Designing a nanobody against a bacterial DUF7689 domain-containing protein

The target, possibly one domain of the full protein: MESLVEVFGGLDYEPCGNNGLESGFEKIALYERDGRFEHAALQTSTGRWRSKMGEGPVIEHPSPESLADGMYGNPTILMRRRRG

The starting nanobody: EVQLVESGGGLVQPGGSLRLSCAASGRTFNILAMGWYRQAPGKGRELVAGIASTGSATGYADSVKGRFTISRDNAKNTLYLQMNSLRPEDTAVYYCAFFKLDTDDPDPYIAVYWGQGTLVTVSS

Here is the predicted structure of the unmutated complex.
């Protein structure tokens, strides 16, 4: 997972500890199970989150943790960047 | 959708080299990042190497630093992994993954696409 943080750093993302909406920022959450990357969720303009469920629908959910311990494991890394 | 096809795996002796390729086709715009993962028998899948779509940043697992190099040919929509100084512990199925920002909706989402894998066996 740390290597993936370096990669997204090249896209101007930085780790953050707050999943709330921050003016001027956009956020992603990276999910892992047993050290394996499984899924990425994207924060919407309202502070809710969107996830593509494999070949299934895009769902909107209130927080990264609302999908925790499911098929994609846990949202262990939260990153933000300036909204371009 | 994006389709990914890995190739370049095979049997190689310790100390040898292989170059893996991942050909991407379909709707390949708005890619954020790409990477190679591997899964050894009886082990979990681990990230081996990743690259930002701009090419400006890479990340490597400690176990492959200095031996493996990730690169991309944007004109061909192809991701590469050059593997040098191969060791028996590098034996695994290698998968490529693409992170795409999908903007077909008023609010975007991230889709992750996976290939089907290519086997690398390092054995004398």
């Amino acid at each position: 997972m740390e290597s993936l943080v370096e990669v997204f750093g090249g896209l101007d993302y930085e780790p953050c500890g707050n999943n709330g909406l921050e003016s001027g920022f956009e956020k992603i959450a990276l999910y892992e199970r047993d050290g394996r990357f499984e899924h990425a969720a994207l924060q919407t303009s309202t502070g809710r989150w969107r996830s593509k469920m494999g070949e299934g629908p895009v769902i909107e959910h209130p927080s990264p943790e609302s999908l925790a311990d499911g098929m994609y494991g846990n949202p262990t890394i939260l990153m933000r960047r300036r909204r371009g | 959708e994006v389709q990914l096809v890995e190739s370049g795996g095979g049997l190689v002796q310790p100390g040898g080299s292989l170059r893996l390729s991942c050909a991407a086709s379909g709707r390949t715009f708005n890619i954020l990042a790409m990477g190679w993962y591997r899964q050894a028998p009886g082990k979990g899948r681990e990230l081996v190497a990743g690259i930002a779509s701009t090419g400006s940043a890479t990340g490597y697992a400690d176990s492959v630093k200095g031996r493996f190099t990730i690169s991309r040919d944007n004109a061909k929509n192809t991701l590469y992994l050059q593997m040098n100084s191969l060791r028996p512990e590098d034996t695994a199925v290698y998968y490529c993954a693409f992170f795409k920002l999908d903007t077909d909706d008023p609010d975007p989402y991230i889709a992750v696409y996976w290939g089907q894998g290519t086997l690398v066996t390092v054995s004398s």

Numbering is sequential along each chain, not by an antibody scheme. All structures, gains and losses here were computed rather than measured.

The site had two parts. Target Leu4, Val7, Phe8 and Leu11 formed a hydrophobic helical patch facing CDR1, CDR2 and the framework. CDR3 covered the target's strands, where nonpolar Ile28, Phe37, Ala40, Leu42 and Val58 lay alongside Arg50 and Lys52. Each variant was made from and compared with the reference, the best design so far, which changed only where stated.

The first variant, p.Asp105Gly with p.Val112Thr in CDR3, underperformed in silico. Gly105 gave up a salt bridge to target Arg50, and the more polar Thr112 left target Phe37. Binder Phe99 also lost target Leu4 and Phe8, so both charge pairing and packing may have suffered.

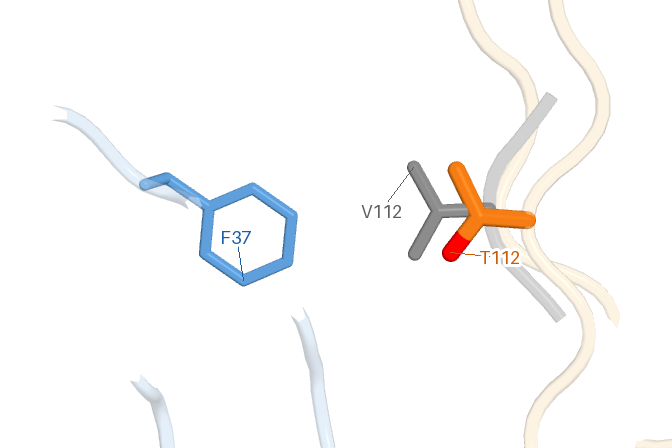
p.Val112Thr beside target Phe37, with the old side chain gray, the new one orange and target residues blue. In every panel, a dashed line is a polar contact in that particular model; the text follows the consensus of the predictions, so the two can differ.

Combining p.Leu32Phe in CDR1 with p.Gly50Trp in CDR2 was predicted to be strongly deleterious. Leu32 had rested on target Phe8, and Gly50 had grazed target Val7. The variant could not be placed reliably, perhaps because tryptophan needed room that the helix did not leave.

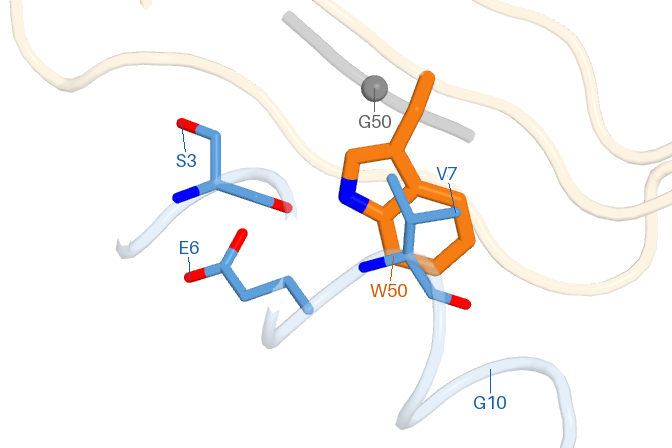
p.Gly50Trp with target Ser3, Glu6, Val7 and Gly10.

With p.Ala33Val, p.Asp102Asn and p.Asp107Asn, the nanobody was much less likely to bind, by the model. Ala33 in CDR1 had contacted target Phe8. In CDR3, Asp107 had met target Thr44 and Arg50, while Asp102 had no stable partner. No dependable complex emerged to show which substitution mattered.

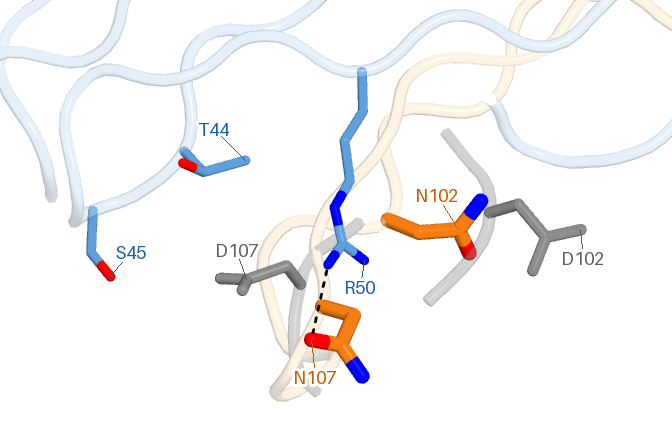
p.Asp107Asn and p.Asp102Asn with target Thr44, Ser45 and Arg50.

Pairing p.Ala33Val with p.Ala111Ser in CDR3 outperformed the start in silico and gave a new reference. Valine's extra methyl groups reached target Val7 as well as Phe8, plausibly filling space against the helix. Ser111 brushed target Lys52, and binder Thr54 gained a hydrogen bond to the target Gly10 backbone. Valine was evidently acceptable, casting suspicion on the preceding asparagines.

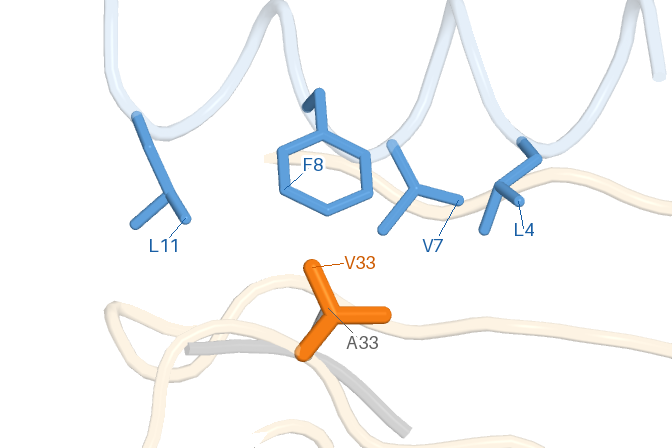
p.Ala33Val among target Leu4, Val7, Phe8 and Leu11.

Next, p.Leu32Ala with p.Ser53Pro underperformed badly in silico. Leu32 had been lying against target Leu11, which Ser53 touched lightly. The binding mode became uncertain; alanine may have removed useful packing, or proline may have distorted CDR2.

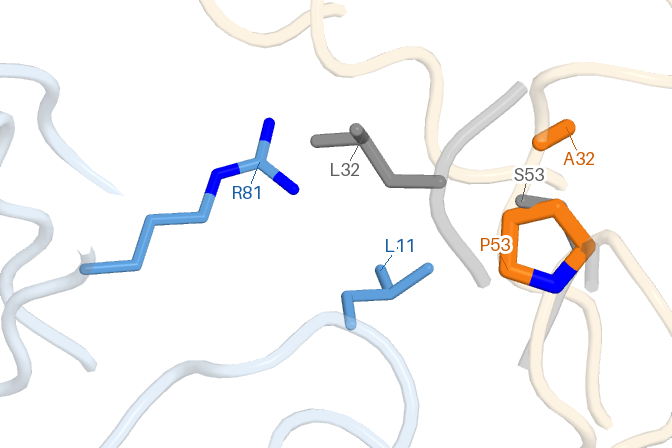
p.Leu32Ala and p.Ser53Pro, overlaid on the earlier pose, with target Leu11 and Arg81.

The CDR3 pair p.Phe99Tyr and p.Ser111Asn was predicted to be highly deleterious. Phe99 had sat against target Phe8 and Phe37, and Ser111 near target Lys52. Burying a hydroxyl among those rings could be costly, though there was no trustworthy structure to confirm it.

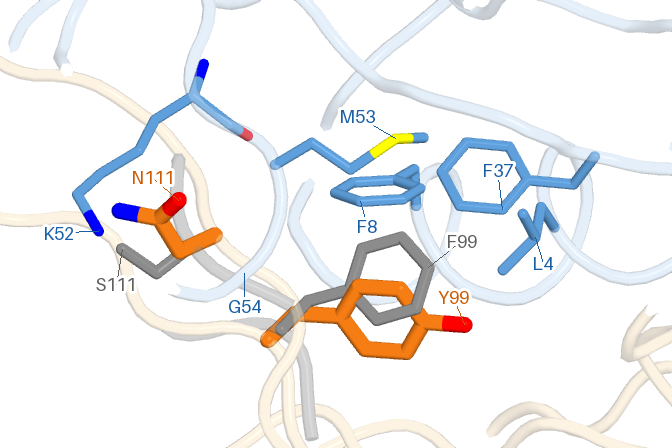
p.Phe99Tyr and p.Ser111Asn with target Phe8, Phe37 and Lys52.

A variant carrying p.Asp107Gly, p.Ser111Glu and p.Val112Thr was far less likely to bind, by the model. Glu111 formed a salt bridge with target Lys52, but Gly107 kept little contact with target Arg50, and Thr112 lost a light touch on target Phe37. Binder Thr54 also lost its hydrogen bond. The new charge pair apparently could not compensate.

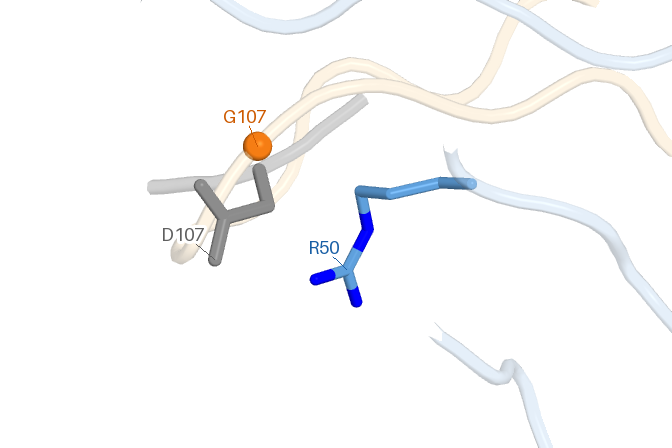
p.Asp107Gly beside target Arg50.

Together, p.Leu32Ala, p.Asp104Asn and p.Ile110Leu underperformed by a wide margin in silico. Ile110 in CDR3 had fitted against target Ile28, Ala40 and Leu42, whereas leucine kept only Ala40, suggesting that branching mattered as well as hydrophobicity. However, Ala32 also loosened contact with target Leu11, and Asn104 lost faint contacts with target Arg50 and Val58.

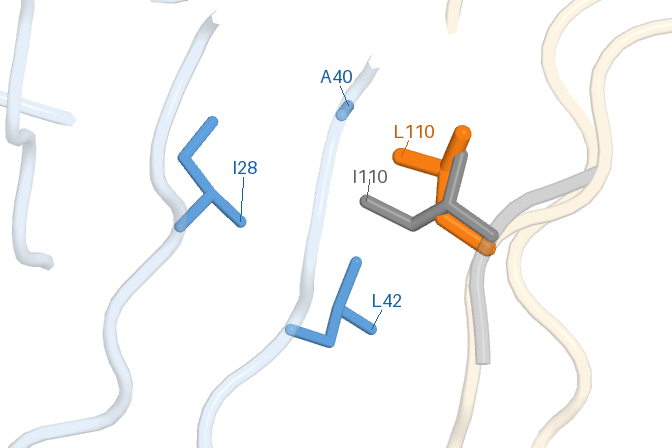
p.Ile110Leu with target Ile28, Ala40 and Leu42.

The combination of p.Thr58Gln in CDR2 and p.Ser111Asn was predicted to be beneficial and became the reference. Gln58 skimmed target Glu6 and Val7 as threonine had, while the longer Asn111 settled against target Lys52. Binder Asp104 and Asp107 gained hydrogen bonds to target Arg50 and Ser45, respectively, hinting at a better seated CDR3. This made Tyr99 the likelier cause of the earlier setback involving Asn111.

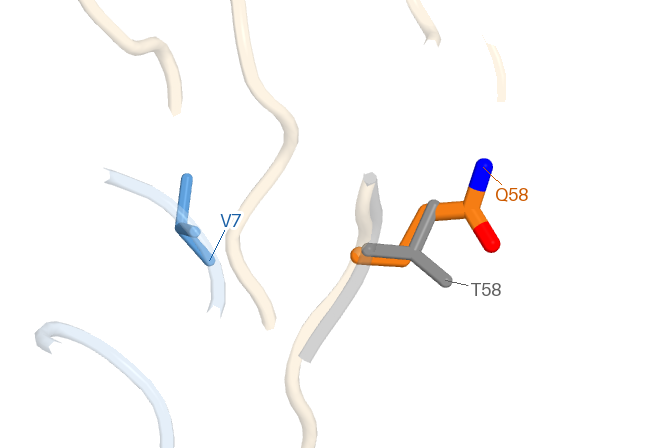
p.Thr58Gln beside target Val7.

Introducing p.Phe29Ser, p.Leu32Met and the reversion p.Gln58Thr made binding more likely, by the model, and all three were carried forward. Leu32 had contacted target Phe8 and Leu11; flexible methionine spanned target Leu11 and Tyr13. That reach may have helped, although binder Asp107 lost its bonds to target Ser45. Binder position 29 stayed off the interface, and 58 remained marginal.

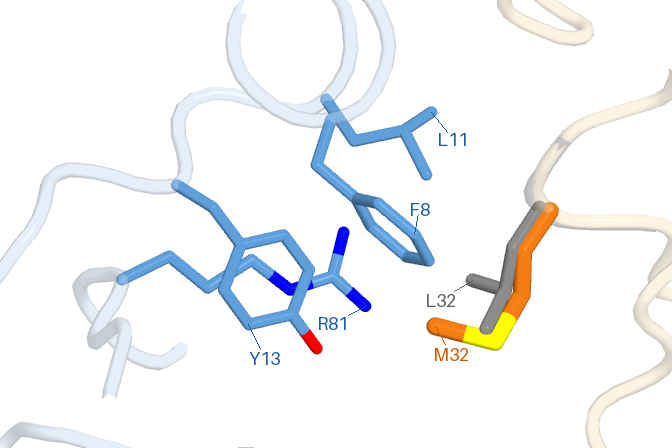
p.Leu32Met with target Phe8, Leu11, Tyr13 and Arg81.

In CDR3, p.Asp107Ser plus p.Tyr109Ile was predicted to be strongly deleterious. Ile109 retained tyrosine's partners, target Lys52 and Val58, and added Arg50. Ser107, however, lost target Thr44 and a backbone hydrogen bond to Arg50. The salt bridge from binder Asp104 to that arginine also disappeared, suggesting a disturbed polar network.

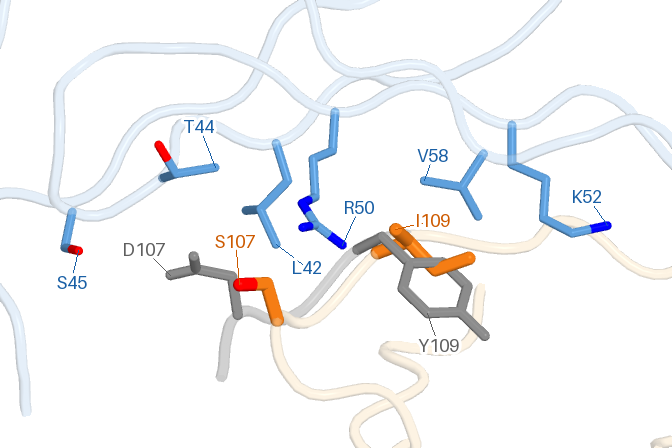
p.Tyr109Ile and p.Asp107Ser with target Thr44, Arg50, Lys52 and Val58.

The variant with p.Val33Pro and p.Thr58Ser greatly underperformed in silico. Val33 had engaged target Val7, Phe8 and Leu11, but proline scarcely reached Val7, possibly because its ring constrained the backbone. Ser58 picked up target Ser3, while binder Thr54 lost its bond to target Gly10.

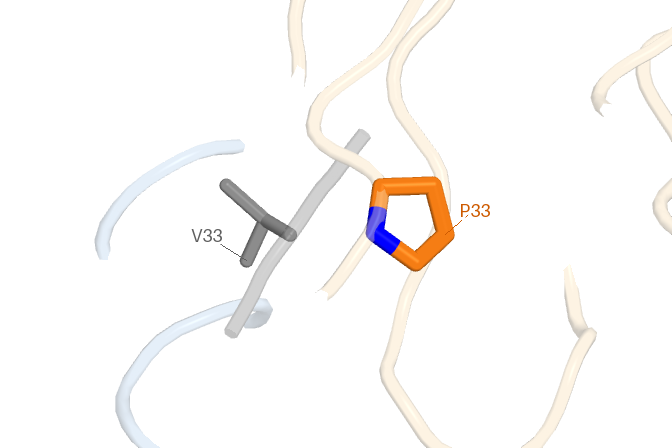
p.Val33Pro, with the old binder superimposed on the new pose.

Binding was much less likely, by the model, after p.Tyr109Asn and p.Val112Met. Met112 kept valine's contact with target Phe37, but small, polar Asn109 only grazed target Lys52 and Val58. Losing the ring's broad surface probably hurt, as may the loss of binder Asp104's salt bridge.

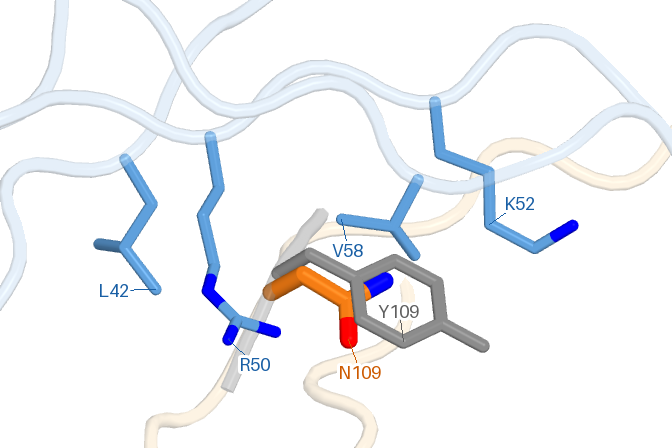
p.Tyr109Asn with target Leu42, Arg50, Lys52 and Val58.

In CDR1, p.Met32Leu with p.Val33Leu was predicted to be highly deleterious. Leu32 gave up target Tyr13, and Leu33 traded target Leu11 for Leu4. Binder Thr54 again lost its hydrogen bond, so the larger residue at 33 may have shifted the loops along the helix.

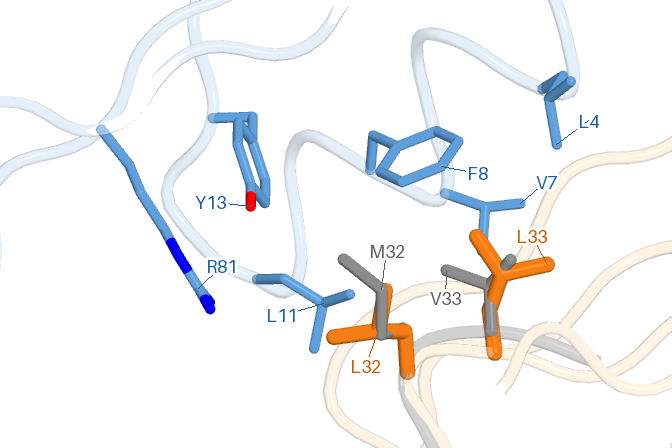
p.Val33Leu and p.Met32Leu with target Leu4, Val7, Phe8, Leu11 and Tyr13.

The CDR2 substitutions p.Ser53Ile, p.Ala57Arg and p.Gly59Lys underperformed in silico. Where contacts had been faint, Arg57 hydrogen-bonded to the backbone of target Glu6 and Lys59 formed a salt bridge with its side chain. Ile53 still hardly met target Leu11. Binder Asp107 lost its backbone bond to target Arg50, but the contacts did not clearly explain the decline.

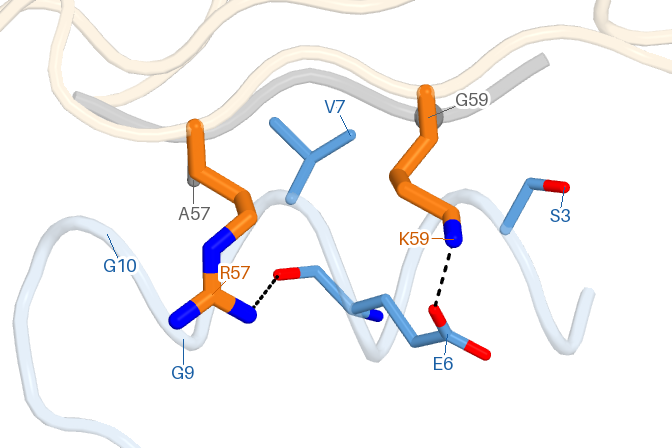
p.Gly59Lys and p.Ala57Arg with target Ser3, Glu6 and Val7.

With p.Thr54Lys and p.Tyr109Met, the design was far less likely to bind, by the model. Met109 preserved contact with target Lys52 and Val58, and binder Asp105 replaced Asp104 in pairing with target Arg50. Lys54 lay against target Leu11, but binder positions 52, 54 and 56 all lost their hold on target Gly10, which plausibly unseated CDR2.

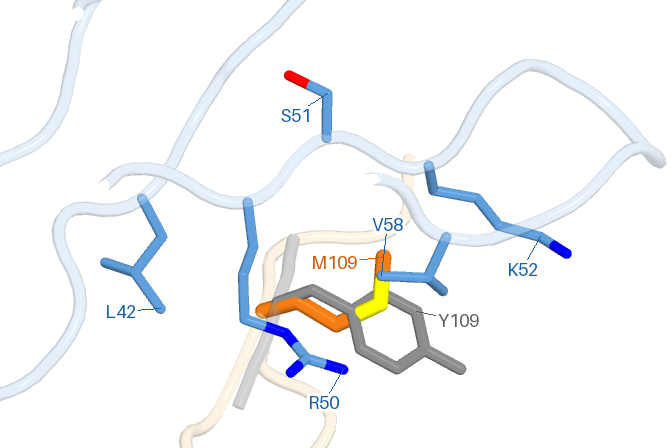
p.Tyr109Met with target Leu42, Arg50, Lys52 and Val58.

The pairing of p.Met32Tyr and p.Val112Ile was predicted to be deleterious. Ile112 stayed on target Phe37, while Tyr32 exchanged target Tyr13 for Phe8. Binder Asp107 regained bonds to target Ser45, yet a rigid ring at 32 may have fitted less well than methionine.

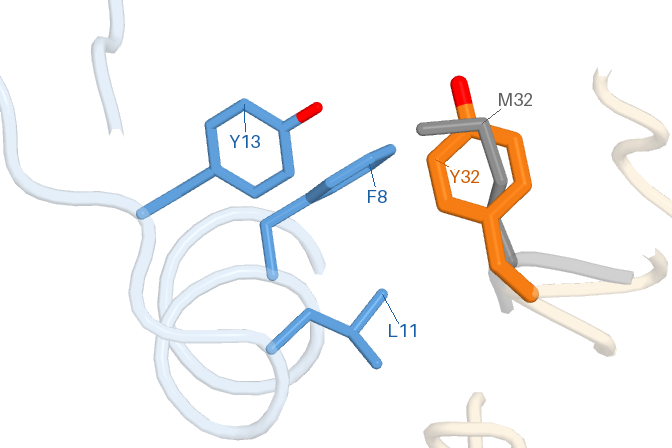
p.Met32Tyr with target Phe8, Leu11 and Tyr13.

A variant combining p.Ser56Asp, p.Pro108Ser and p.Asn111Ser underperformed in silico. Asp56 lost serine's hydrogen bond to target Gly10, Ser108 made less contact than proline with target Leu42, and Ser111 drew back from target Lys52. Any of these could have contributed.

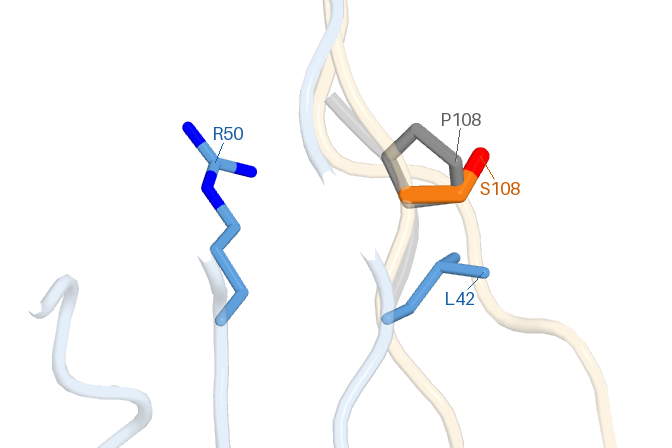
p.Pro108Ser with target Leu42 and Arg50.

Substitutions p.Ala52Val and p.Ile110Thr were predicted to be strongly deleterious together. Ala52 had sat close against target Val7 and Gly10, and Ile110 against target Ile28, Ala40 and Leu42. No reliable arrangement was found; valine may have crowded the helix, or threonine may have been too small and polar for the strand patch.

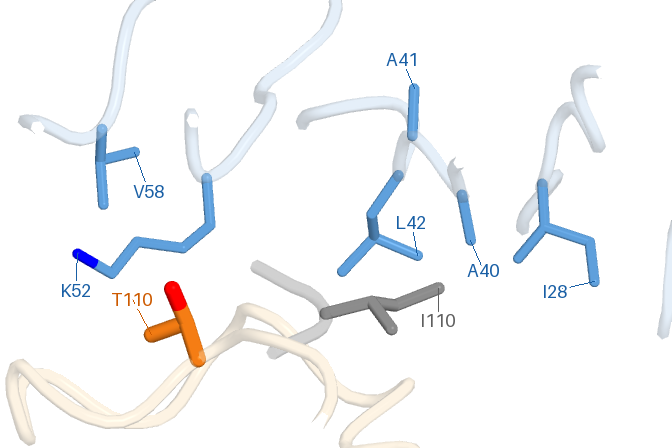
p.Ile110Thr, overlaid on the earlier pose, with target Ile28, Ala40 and Leu42.

The best design overall carried p.Phe29Ser, p.Leu32Met, p.Ala33Val and p.Ala111Asn. It far outperformed the start in silico, with a confidently predicted interface.

Its sequence: EVQLVESGGGLVQPGGSLRLSCAASGRTSNIMVMGWYRQAPGKGRELVAGIASTGSATGYADSVKGRFTISRDNAKNTLYLQMNSLRPEDTAVYYCAFFKLDTDDPDPYINVYWGQGTLVTVSS

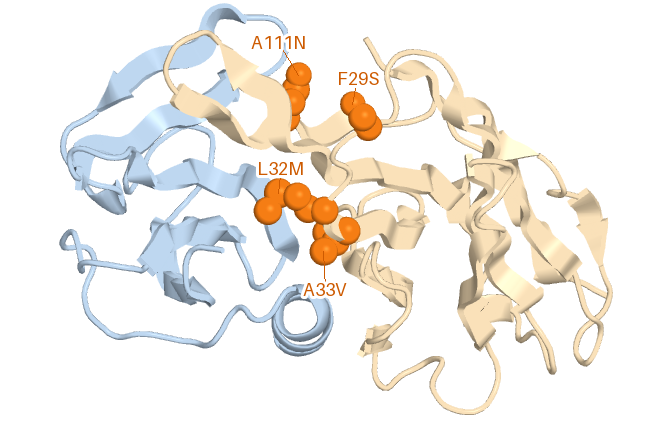
The whole complex, with the target pale blue, the binder pale orange and side chains differing from the start as orange spheres.

Against the target's helical patch, the predictions favored closely sized nonpolar side chains: flexible Met32 reaching target Leu11 and Tyr13, compact Val33 on target Val7, Phe8 and Leu11, and framework Leu47 on target Ser3 and Leu4. In CDR2 they favored small Gly50 and Ala52, with the short hydroxyl-bearing Thr54 and Ser56 bonding to the target Gly10 backbone.

In CDR3, they favored Phe99 and Val112 on target Phe37, Pro108 and branched Ile110 around target Leu42, aromatic Tyr109 and neutral Asn111 along target Lys52, and acidic Asp104 and Asp107 beside target Arg50.

Variants that added bulk to CDR2, shrank the nonpolar anchors or made them polar fared worse, and new salt bridges did not rescue the variants that gained them. Because every variant carried several substitutions, these preferences for individual positions remained inferences.